# Side-chain choices in a minibinder for a histidine phosphatase

Our starting design was a helical minibinder of 67 residues, which laid its first and third helices against the target, a histidine phosphatase family protein from Actinomycetes. Every structure and every verdict on binding here came from computation, and none from experiment.

The starting design: QGWREEAKRFAEYLRKALNKAKGGDLKDFEEALEAAERAVSDPNATMEEIIEAVLDAYDAFLAWLSQ

The target: MTATTIVLIRHGQTEWNRAQRLHGRRDLPLNATGIAQAHSLAAELSCDGPWDAVYSSPLFRACQSAQILADALGIAKVQENPELMERDFGESEGRLVKGLDDEQRRLLMEVGEPEDHLVQRGVNALFKISVQHPQQRVLVVSHGAWIGSVLTALSGEAHPPLANAQMIELDPALLGNFVAREPLWH

Backbone model:
Amino acid sequence: MTATTIVLIRHGQTEWNRAQRLHGRRDLPLNATGIAQAHSLAAELSCDGPWDAVYSSPLFRACQSAQILADALGIAKVQENPELMERDFGESEGRLVKGLDDEQRRLLMEVGEPEDHLVQRGVNALFKISVQHPQQRVLVVSHGAWIGSVLTALSGEAHPPLANAQMIELDPALLGNFVAREPLWH
Amino acid sequence: QGWREEAKRFAEYLRKALNKAKGGDLKDFEEALEAAERAVSDPNATMEEIIEAVLDAYDAFLAWLSQ
């Protein structure tokens, strides 16, 4: 293995995931299912090791997931990075998303942080992590909207919804190609 | 070696971005990128020096992008 490997992980389940409510910056812990999911993921990752670093959103549900992984994988420190935080949903925090169609969901989510800003901070974080970890295998624990928006921007195609504790290997070529695109000057 | 080739690849992505860049003042971005390209090619540069040079070039790119 001669290239940097980055695996994106959505944190384990919280009570608001189970209830289908938007979190944003609300700082909920993992529920019992979410803790079990993180341990199961750690066991799976142990079979595909070794792993060199774990980065996490500072939000507790992500840090809690990342700490379970780091402990199981023998990684001394979870490295917190605020650019990995979930999309800020502003006044929509805590609102139900169950039963909403795509347009209703979009309107609910657009109240807070602009998606372009989310994508920019997400790509910035991943680019810097990739540069900082040559030939290393790195776990990045973040959130559903963050991962979905970033992957959609990198591929140009809508990414399907992510399950809690789902992991997705980032294609490094997509990251480089995104940065190399004709820049929009502002 | 392998890690140097990865750093070189990141600098090449930034070079492609510079070559396509339109508008604004590119001086700081170009200077930082040239420094990163020199560092990547310098057999005496440490991995830490090369990583920092590429990150500086990326920060200069982001600064240009926000102009």

Along the binder's first helix, Trp3 and Glu6 met the target's loops, Phe10 and Leu14 lay against target Phe127, and Lys16 and Lys20 reached target Ala180. From Ile51 to Leu62, the binder's third helix followed the target helix that carries Asn124, Phe127, Lys128 and Val131. We compare each variant with the current lead, which at the outset was this design.

## 1. Glu6Leu

We begin in the first helix, where binder Glu6 became leucine. The glutamate had rested on target Ala3 and Pro134, hydrogen bonding to the Thr4 side chain and the backbones of Thr4 and Gln135. As long as Glu6Leu was included, the binder was predicted to fall far short of the current lead, so the mutation was dropped. No reliable pose emerged. A leucine side chain cannot form hydrogen bonds, which probably left these two target loops untethered from the binder.

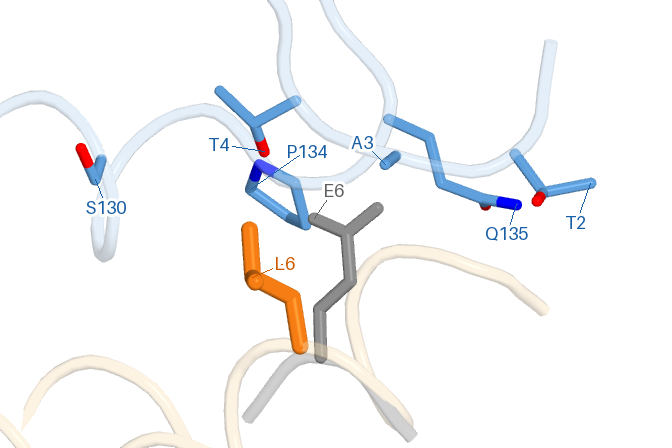
Glu6Leu is laid onto the earlier pose near target Thr2, Ala3, Thr4, Ser130, Pro134 and Gln135, with the old side chain gray, the new one orange and target residues blue. Each close-up shows one of several predicted models, with close polar atoms joined by dashes; the text follows the consensus of the predictions, so the two can differ.

## 2. Trp3Leu/Ile51His

Here both contacting helices changed. Binder Trp3 had touched target Pro134 and Gln135, and binder Ile51 had touched target Val131, Gln132 and Pro134. For predicted binding, the pair was highly detrimental, and it was set aside. The binder's placement became uncertain. Shrinking one side chain and making the other polar may have thinned the packing around target Pro134, though we cannot divide the blame.

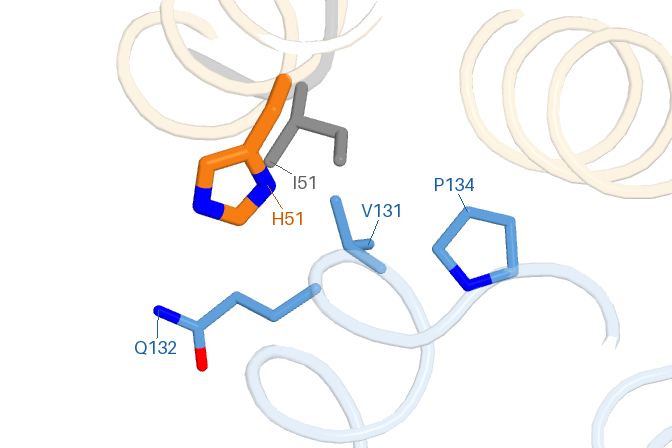
Ile51His is overlaid on the earlier pose beside target Val131, Gln132 and Pro134.

## 3. Lys20Thr

Farther along the first helix, binder Lys20 had donated a hydrogen bond to the backbone of target Ala180. With Lys20Thr, the modelled complex seemed much more loosely bound, and the current lead stood. There was no trustworthy pose to inspect. Threonine can donate a hydrogen bond, but its hydroxyl sits close to the main chain and perhaps could not reach.

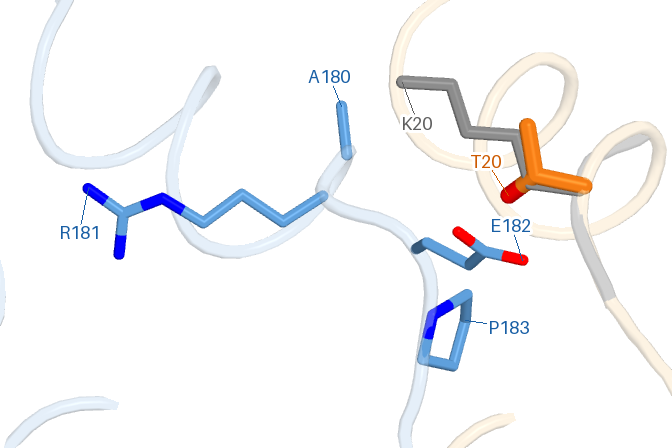
Lys20Thr appears on the earlier pose with target Ala180, Arg181, Glu182 and Pro183.

## 4. Tyr58Leu

Now to the third helix, where binder Tyr58 had spread across target Asn124, Phe127 and Lys128 and hydrogen bonded to the asparagine. Tyr58Leu was evaluated for its effect on binding, and the computed call was strongly unfavorable. Tyrosine stayed. The variant could not be placed with confidence, plausibly because leucine, though hydrophobic, lacks the reach and broad face of the ring.

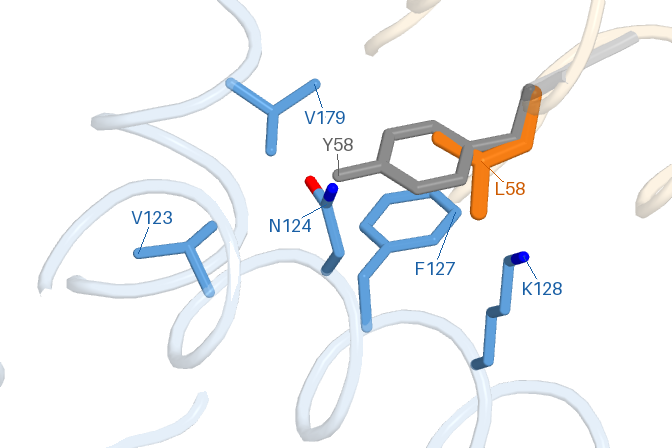
Tyr58Leu is set on the earlier pose among target Val123, Asn124, Phe127, Lys128 and Val179.

## 5. Glu6Asn/Gln67Leu

This variant changed binder Glu6, the partner of target Thr4 and Gln135, along with the binder's terminal Gln67, which only grazed target His186. With both included, the binder was expected to trail the current lead badly, and neither was kept. Its pose was unresolved. Asparagine is polar but shorter than glutamate and uncharged, so it may have failed to bridge the loops. The terminal leucine could also have contributed.

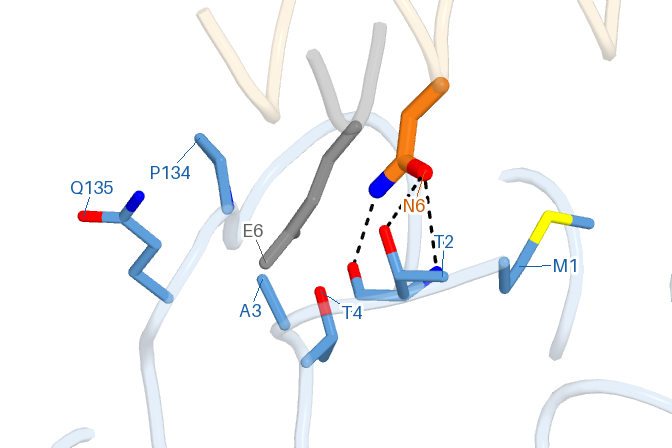
Glu6Asn is shown with target Met1, Thr2, Ala3, Thr4, Pro134 and Gln135.

## 6. Gly23Tyr/Val54Phe

Two aromatic rings came in together. Gly23, in a binder loop, had made no lasting contact with the target, while binder Val54 had sat on target Val131. The combination was computed to be very harmful to binding and was discarded. No convincing arrangement was found. Phenylalanine may have crowded a close contact, or the loop may have needed glycine's flexibility.

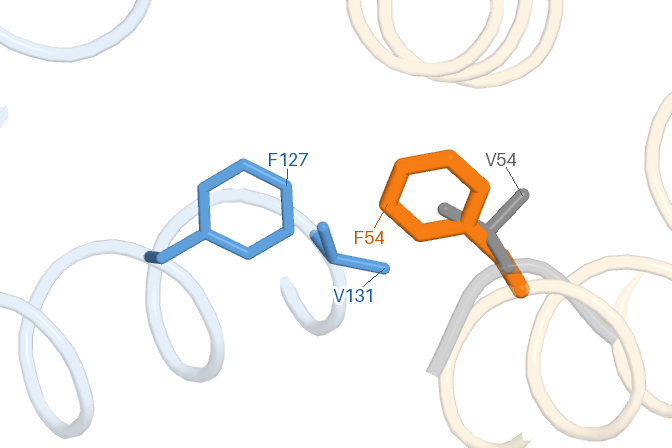
Val54Phe is superimposed on the earlier pose next to target Phe127 and Val131.

## 7. Phe10Lys/Lys20Asn

Both of these mutations fell in the first helix. Binder Phe10 had lain against target Phe127, Ser130 and Val131, and binder Lys20 had bonded to the backbone of target Ala180. With Phe10Lys/Lys20Asn, the predicted complex seemed far more tightly bound, and this variant became the current lead.

Binder Lys10 touched the same three residues as the ring had. Binder Asn20 kept the backbone hydrogen bond and added packing against target Glu182. Lysine's long hydrocarbon stem can cover a nonpolar surface while its charge stays near water, and asparagine offers a compact hydrogen bond donor. Either might have helped, but neither was tried alone, and such similar contacts hardly explain so large a gain.

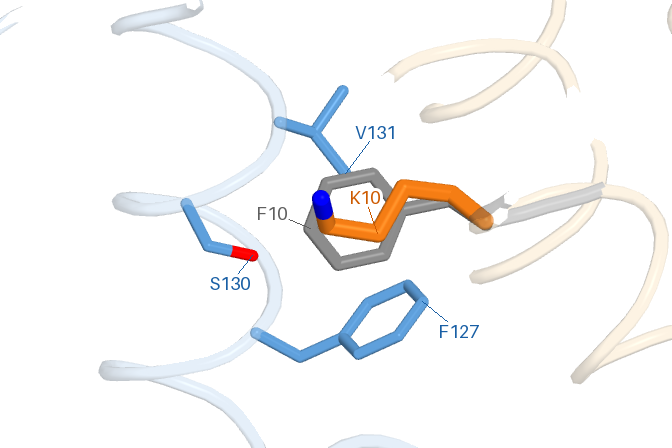
Phe10Lys is shown against target Phe127, Ser130 and Val131.

## 8. Glu6Gln/Gln67Val

In the new lead, binder Glu6 still bonded to target Thr4 and Gln135, and binder Gln67 leaned on target Trp185. When Glu6Gln/Gln67Val was evaluated, the prediction was heavily unfavorable, and the pair went no further. The pose was too doubtful to read. Glutamine is nearly glutamate's shape, which hints that the carboxylate itself mattered, although the accompanying valine clouds that inference.

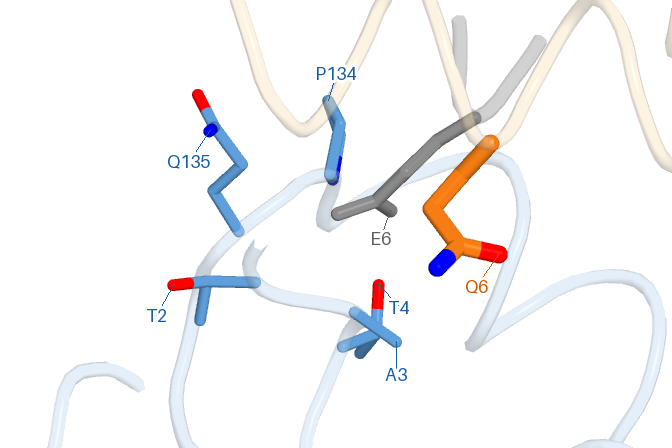
Glu6Gln is laid onto the earlier pose near target Thr2, Ala3, Thr4, Pro134 and Gln135.

## 9. Asp59Ser

On the binder's third helix, Asp59 had formed a salt bridge with target Lys128. As long as it carried Asp59Ser, the binder was predicted to underperform the current lead by a wide margin, so aspartate remained. No dependable pose came back. Serine is short and neutral, making loss of the charge pairing the likely cause.

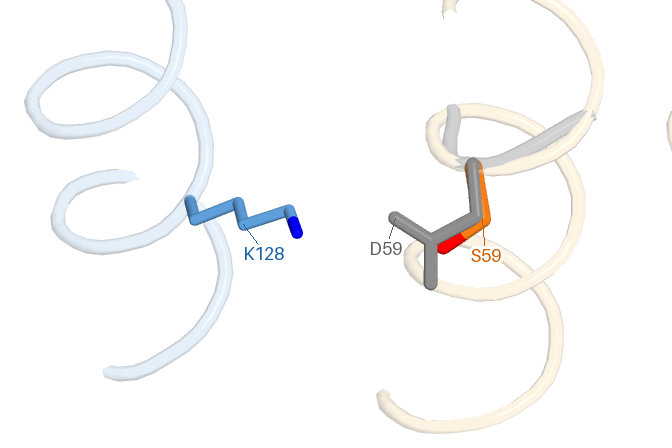
Asp59Ser is overlaid on the earlier pose opposite target Lys128.

## 10. Leu55Trp

One helical turn away, binder Leu55 had nestled among target Lys128, Val131 and Gln132. For modelled binding, Leu55Trp was severely detrimental, and it was not retained. The variant had no well-defined position on the target. Tryptophan's rigid double ring was probably too bulky for the space between the two helices.

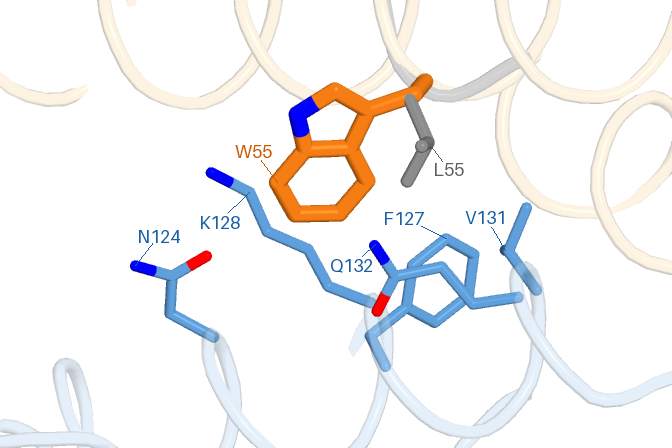
Leu55Trp appears on the earlier pose with target Asn124, Phe127, Lys128, Val131 and Gln132.

## 11. Leu55His/Asp59Gln

These two binder positions shared a partner, target Lys128, which Leu55 had packed against and Asp59 had paired with by charge. With Leu55His/Asp59Gln, the computed complex seemed far looser, and the current lead held. The new contacts could not be established. Lost nonpolar packing and lost charge are both plausible reasons, and this variant does not separate them.

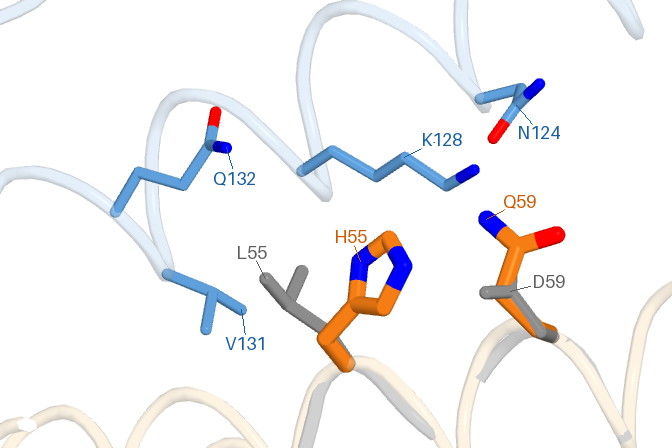
Leu55His/Asp59Gln is set on the earlier pose beside target Asn124, Lys128, Val131 and Gln132.

## 12. Gly2Phe/Tyr58His

Binder Gly2 had just brushed target Gln135, while binder Tyr58, in the current lead, covered target Asn124, Phe127, Lys128 and Val179. Gly2Phe/Tyr58His was assessed for binding, and the predicted effect was sharply unfavorable. Both mutations were left behind, and the pose remained in doubt. Histidine's smaller, more polar ring may have covered this patch poorly, though the added phenylalanine cannot be cleared.

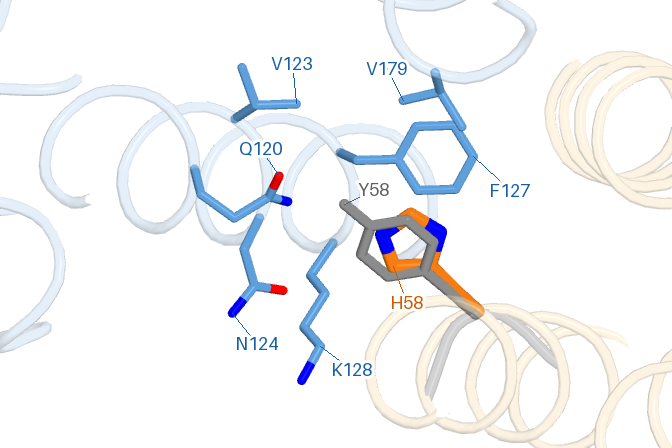
Tyr58His is superimposed on the earlier pose among target Gln120, Val123, Asn124, Phe127, Lys128 and Val179.

## 13. Phe61Tyr

This mutation added a hydroxyl to binder Phe61, which made only glancing contact with target Val179 and Pro183. With Phe61Tyr included, the binder was expected to bind far more weakly than the current lead, so phenylalanine was kept. No credible pose resulted, and the old contacts do not explain the loss. Perhaps the hydroxyl landed somewhere nonpolar with no partner.

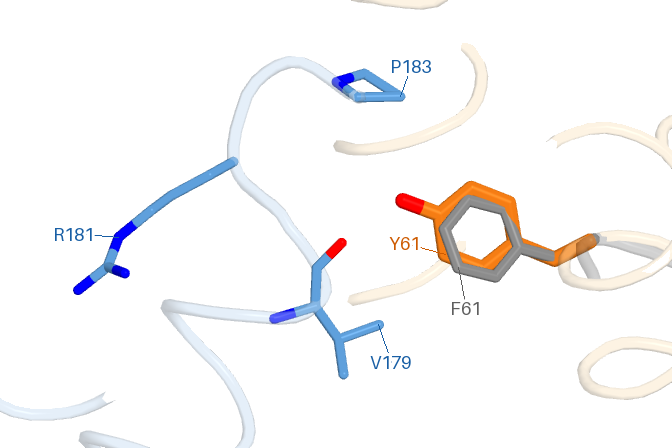
Phe61Tyr is laid onto the earlier pose near target Val179, Arg181 and Pro183.

## 14. Ile51His/Tyr58His

Two histidines entered the third helix. Binder Ile51 had met target Val131, Gln132 and Pro134, and binder Tyr58 had covered the patch around target Phe127. For binding, the pair was predicted to be deeply detrimental, and it was rejected. Its placement was unreliable. Each mutation had already appeared in a poor variant, suggesting that histidine suited neither site, but neither was ever tested alone.

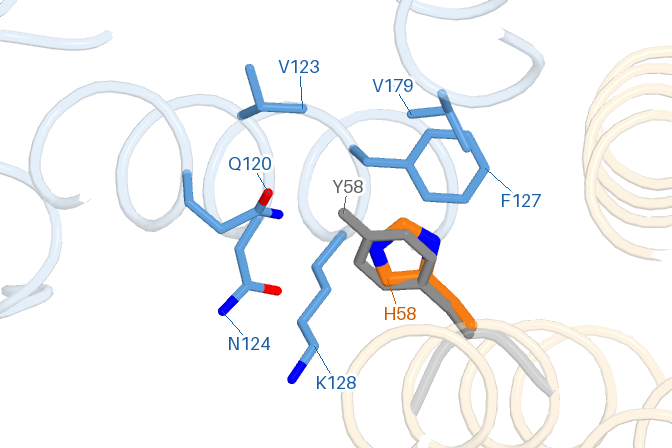
Tyr58His is overlaid on the earlier pose with target Gln120, Val123, Asn124, Phe127, Lys128 and Val179.

## 15. Asp59Tyr/Trp64Tyr

Tyrosines replaced binder Asp59, the salt bridge partner of target Lys128, and binder Trp64, which had rested on target Pro183 and Trp185. With both changes, the modelled complex seemed much less tightly bound, and the current lead was unchanged.

The binder shifted on the target. Neither tyrosine held a consistent contact, and binder Glu6 lost its hydrogen bond to target Thr4. Removing the salt bridge probably contributed, as Asp59Ser suggested, and the smaller ring at position 64 may have added to the cost.

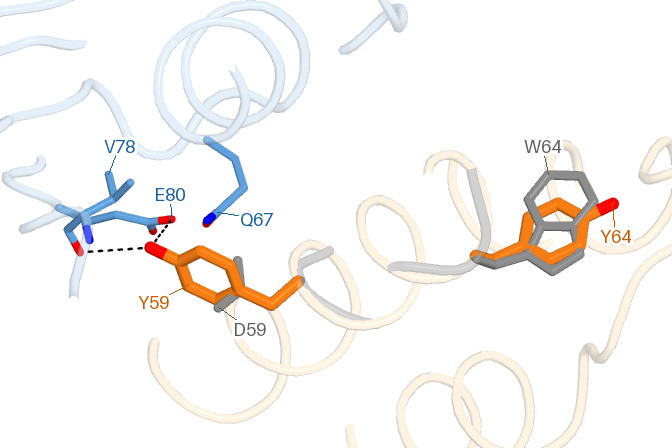
Asp59Tyr/Trp64Tyr is shown with the old binder laid onto the new pose, near target Gln67, Val78 and Glu80.

## 16. Ala7Leu

Back in the first helix, binder Ala7 had made no sustained contact with the target. Ala7Leu was evaluated for its effect on binding, and the computed call was favorable. The variant became the current lead.

Binder Leu7 now reached target Val131 and Pro134, probably filling nonpolar space that alanine had left open. Elsewhere, binder Met47 also met target Pro134, binder Tyr58 regained its hydrogen bond to target Asn124, and binder Trp64 gave up packing on target Trp185 while its backbone bonded to target His186. Some of the benefit may have come from those adjustments.

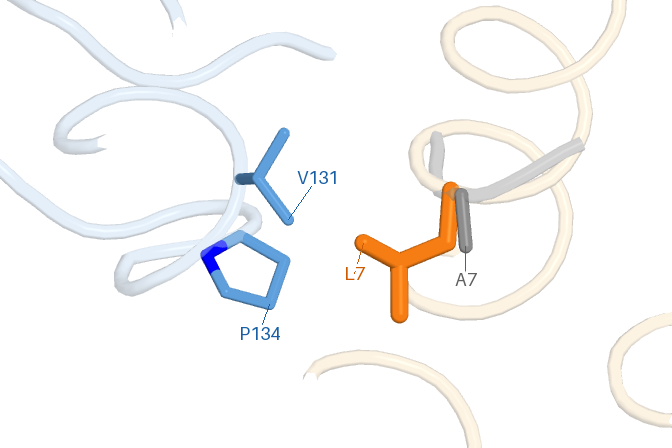
Ala7Leu is shown beside target Val131 and Pro134.

## 17. Leu62Ile

In the third helix, binder Leu62, which had leaned on target Asn124, was exchanged for its isomer. With Leu62Ile included, the binder was predicted to track the current lead closely, and the mutation was not carried forward. Isoleucine touched the same asparagine, suggesting that this contact tolerated a change in branching.

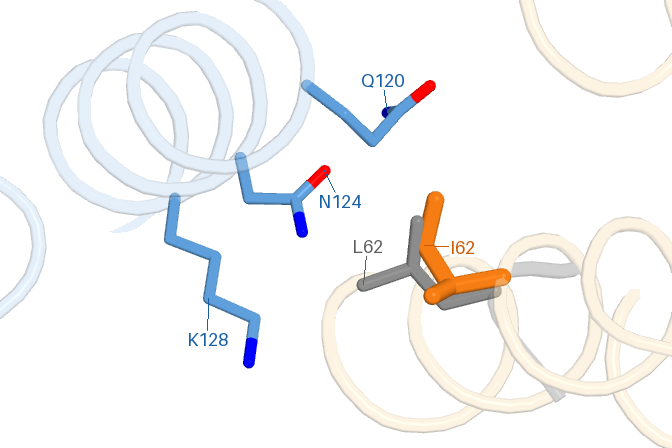
Leu62Ile is shown with target Gln120, Asn124 and Lys128.

## What this target wants from a binder

The best design overall was variant 16, carrying Ala7Leu/Phe10Lys/Lys20Asn. Its modelled interface was confident, and its predicted binding ranked far above that of the start.

Its sequence: QGWREELKRKAEYLRKALNNAKGGDLKDFEEALEAAERAVSDPNATMEEIIEAVLDAYDAFLAWLSQ

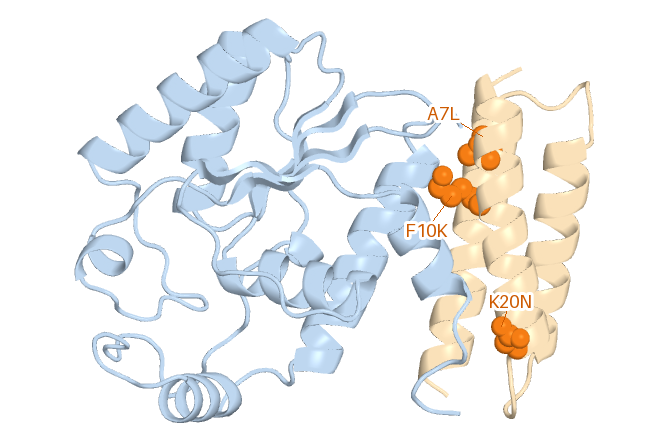
The whole final complex is shown with the target pale blue, the binder pale orange and the side chains that differ from the start as orange spheres.

So what should we take away? The predictions favored well-fitted packing over target Phe127, Val131 and Pro134, supplied by binder Trp3, Leu7, Leu14, Met47, Ile51, Val54, Leu55 and Tyr58. Single mutations gave the clearest support to leucine at positions 7 and 55 and tyrosine at 58, and also to phenylalanine at 61, despite its faint contact.

Around that surface, they favored specific polar partners: binder Glu6 for target Thr4 and Gln135, and binder Asp59 for target Lys128. Binder Lys10 and Asn20 were favored as a pair, one lying against the target helix and the other bonding to the backbone of target Ala180. Binder position 62 accepted either leucine or isoleucine.

The predictions argued against removing the carboxylates at binder positions 6 and 59, shrinking the side chain at 58, placing threonine at 20 or adding a hydroxyl at 61. They also disfavored a bulky ring at 55 and, on the weaker evidence of paired mutations, a ring at 54 or histidine at 51. Extra nonpolar bulk was favored at position 7, where a small side chain had apparently left room for it.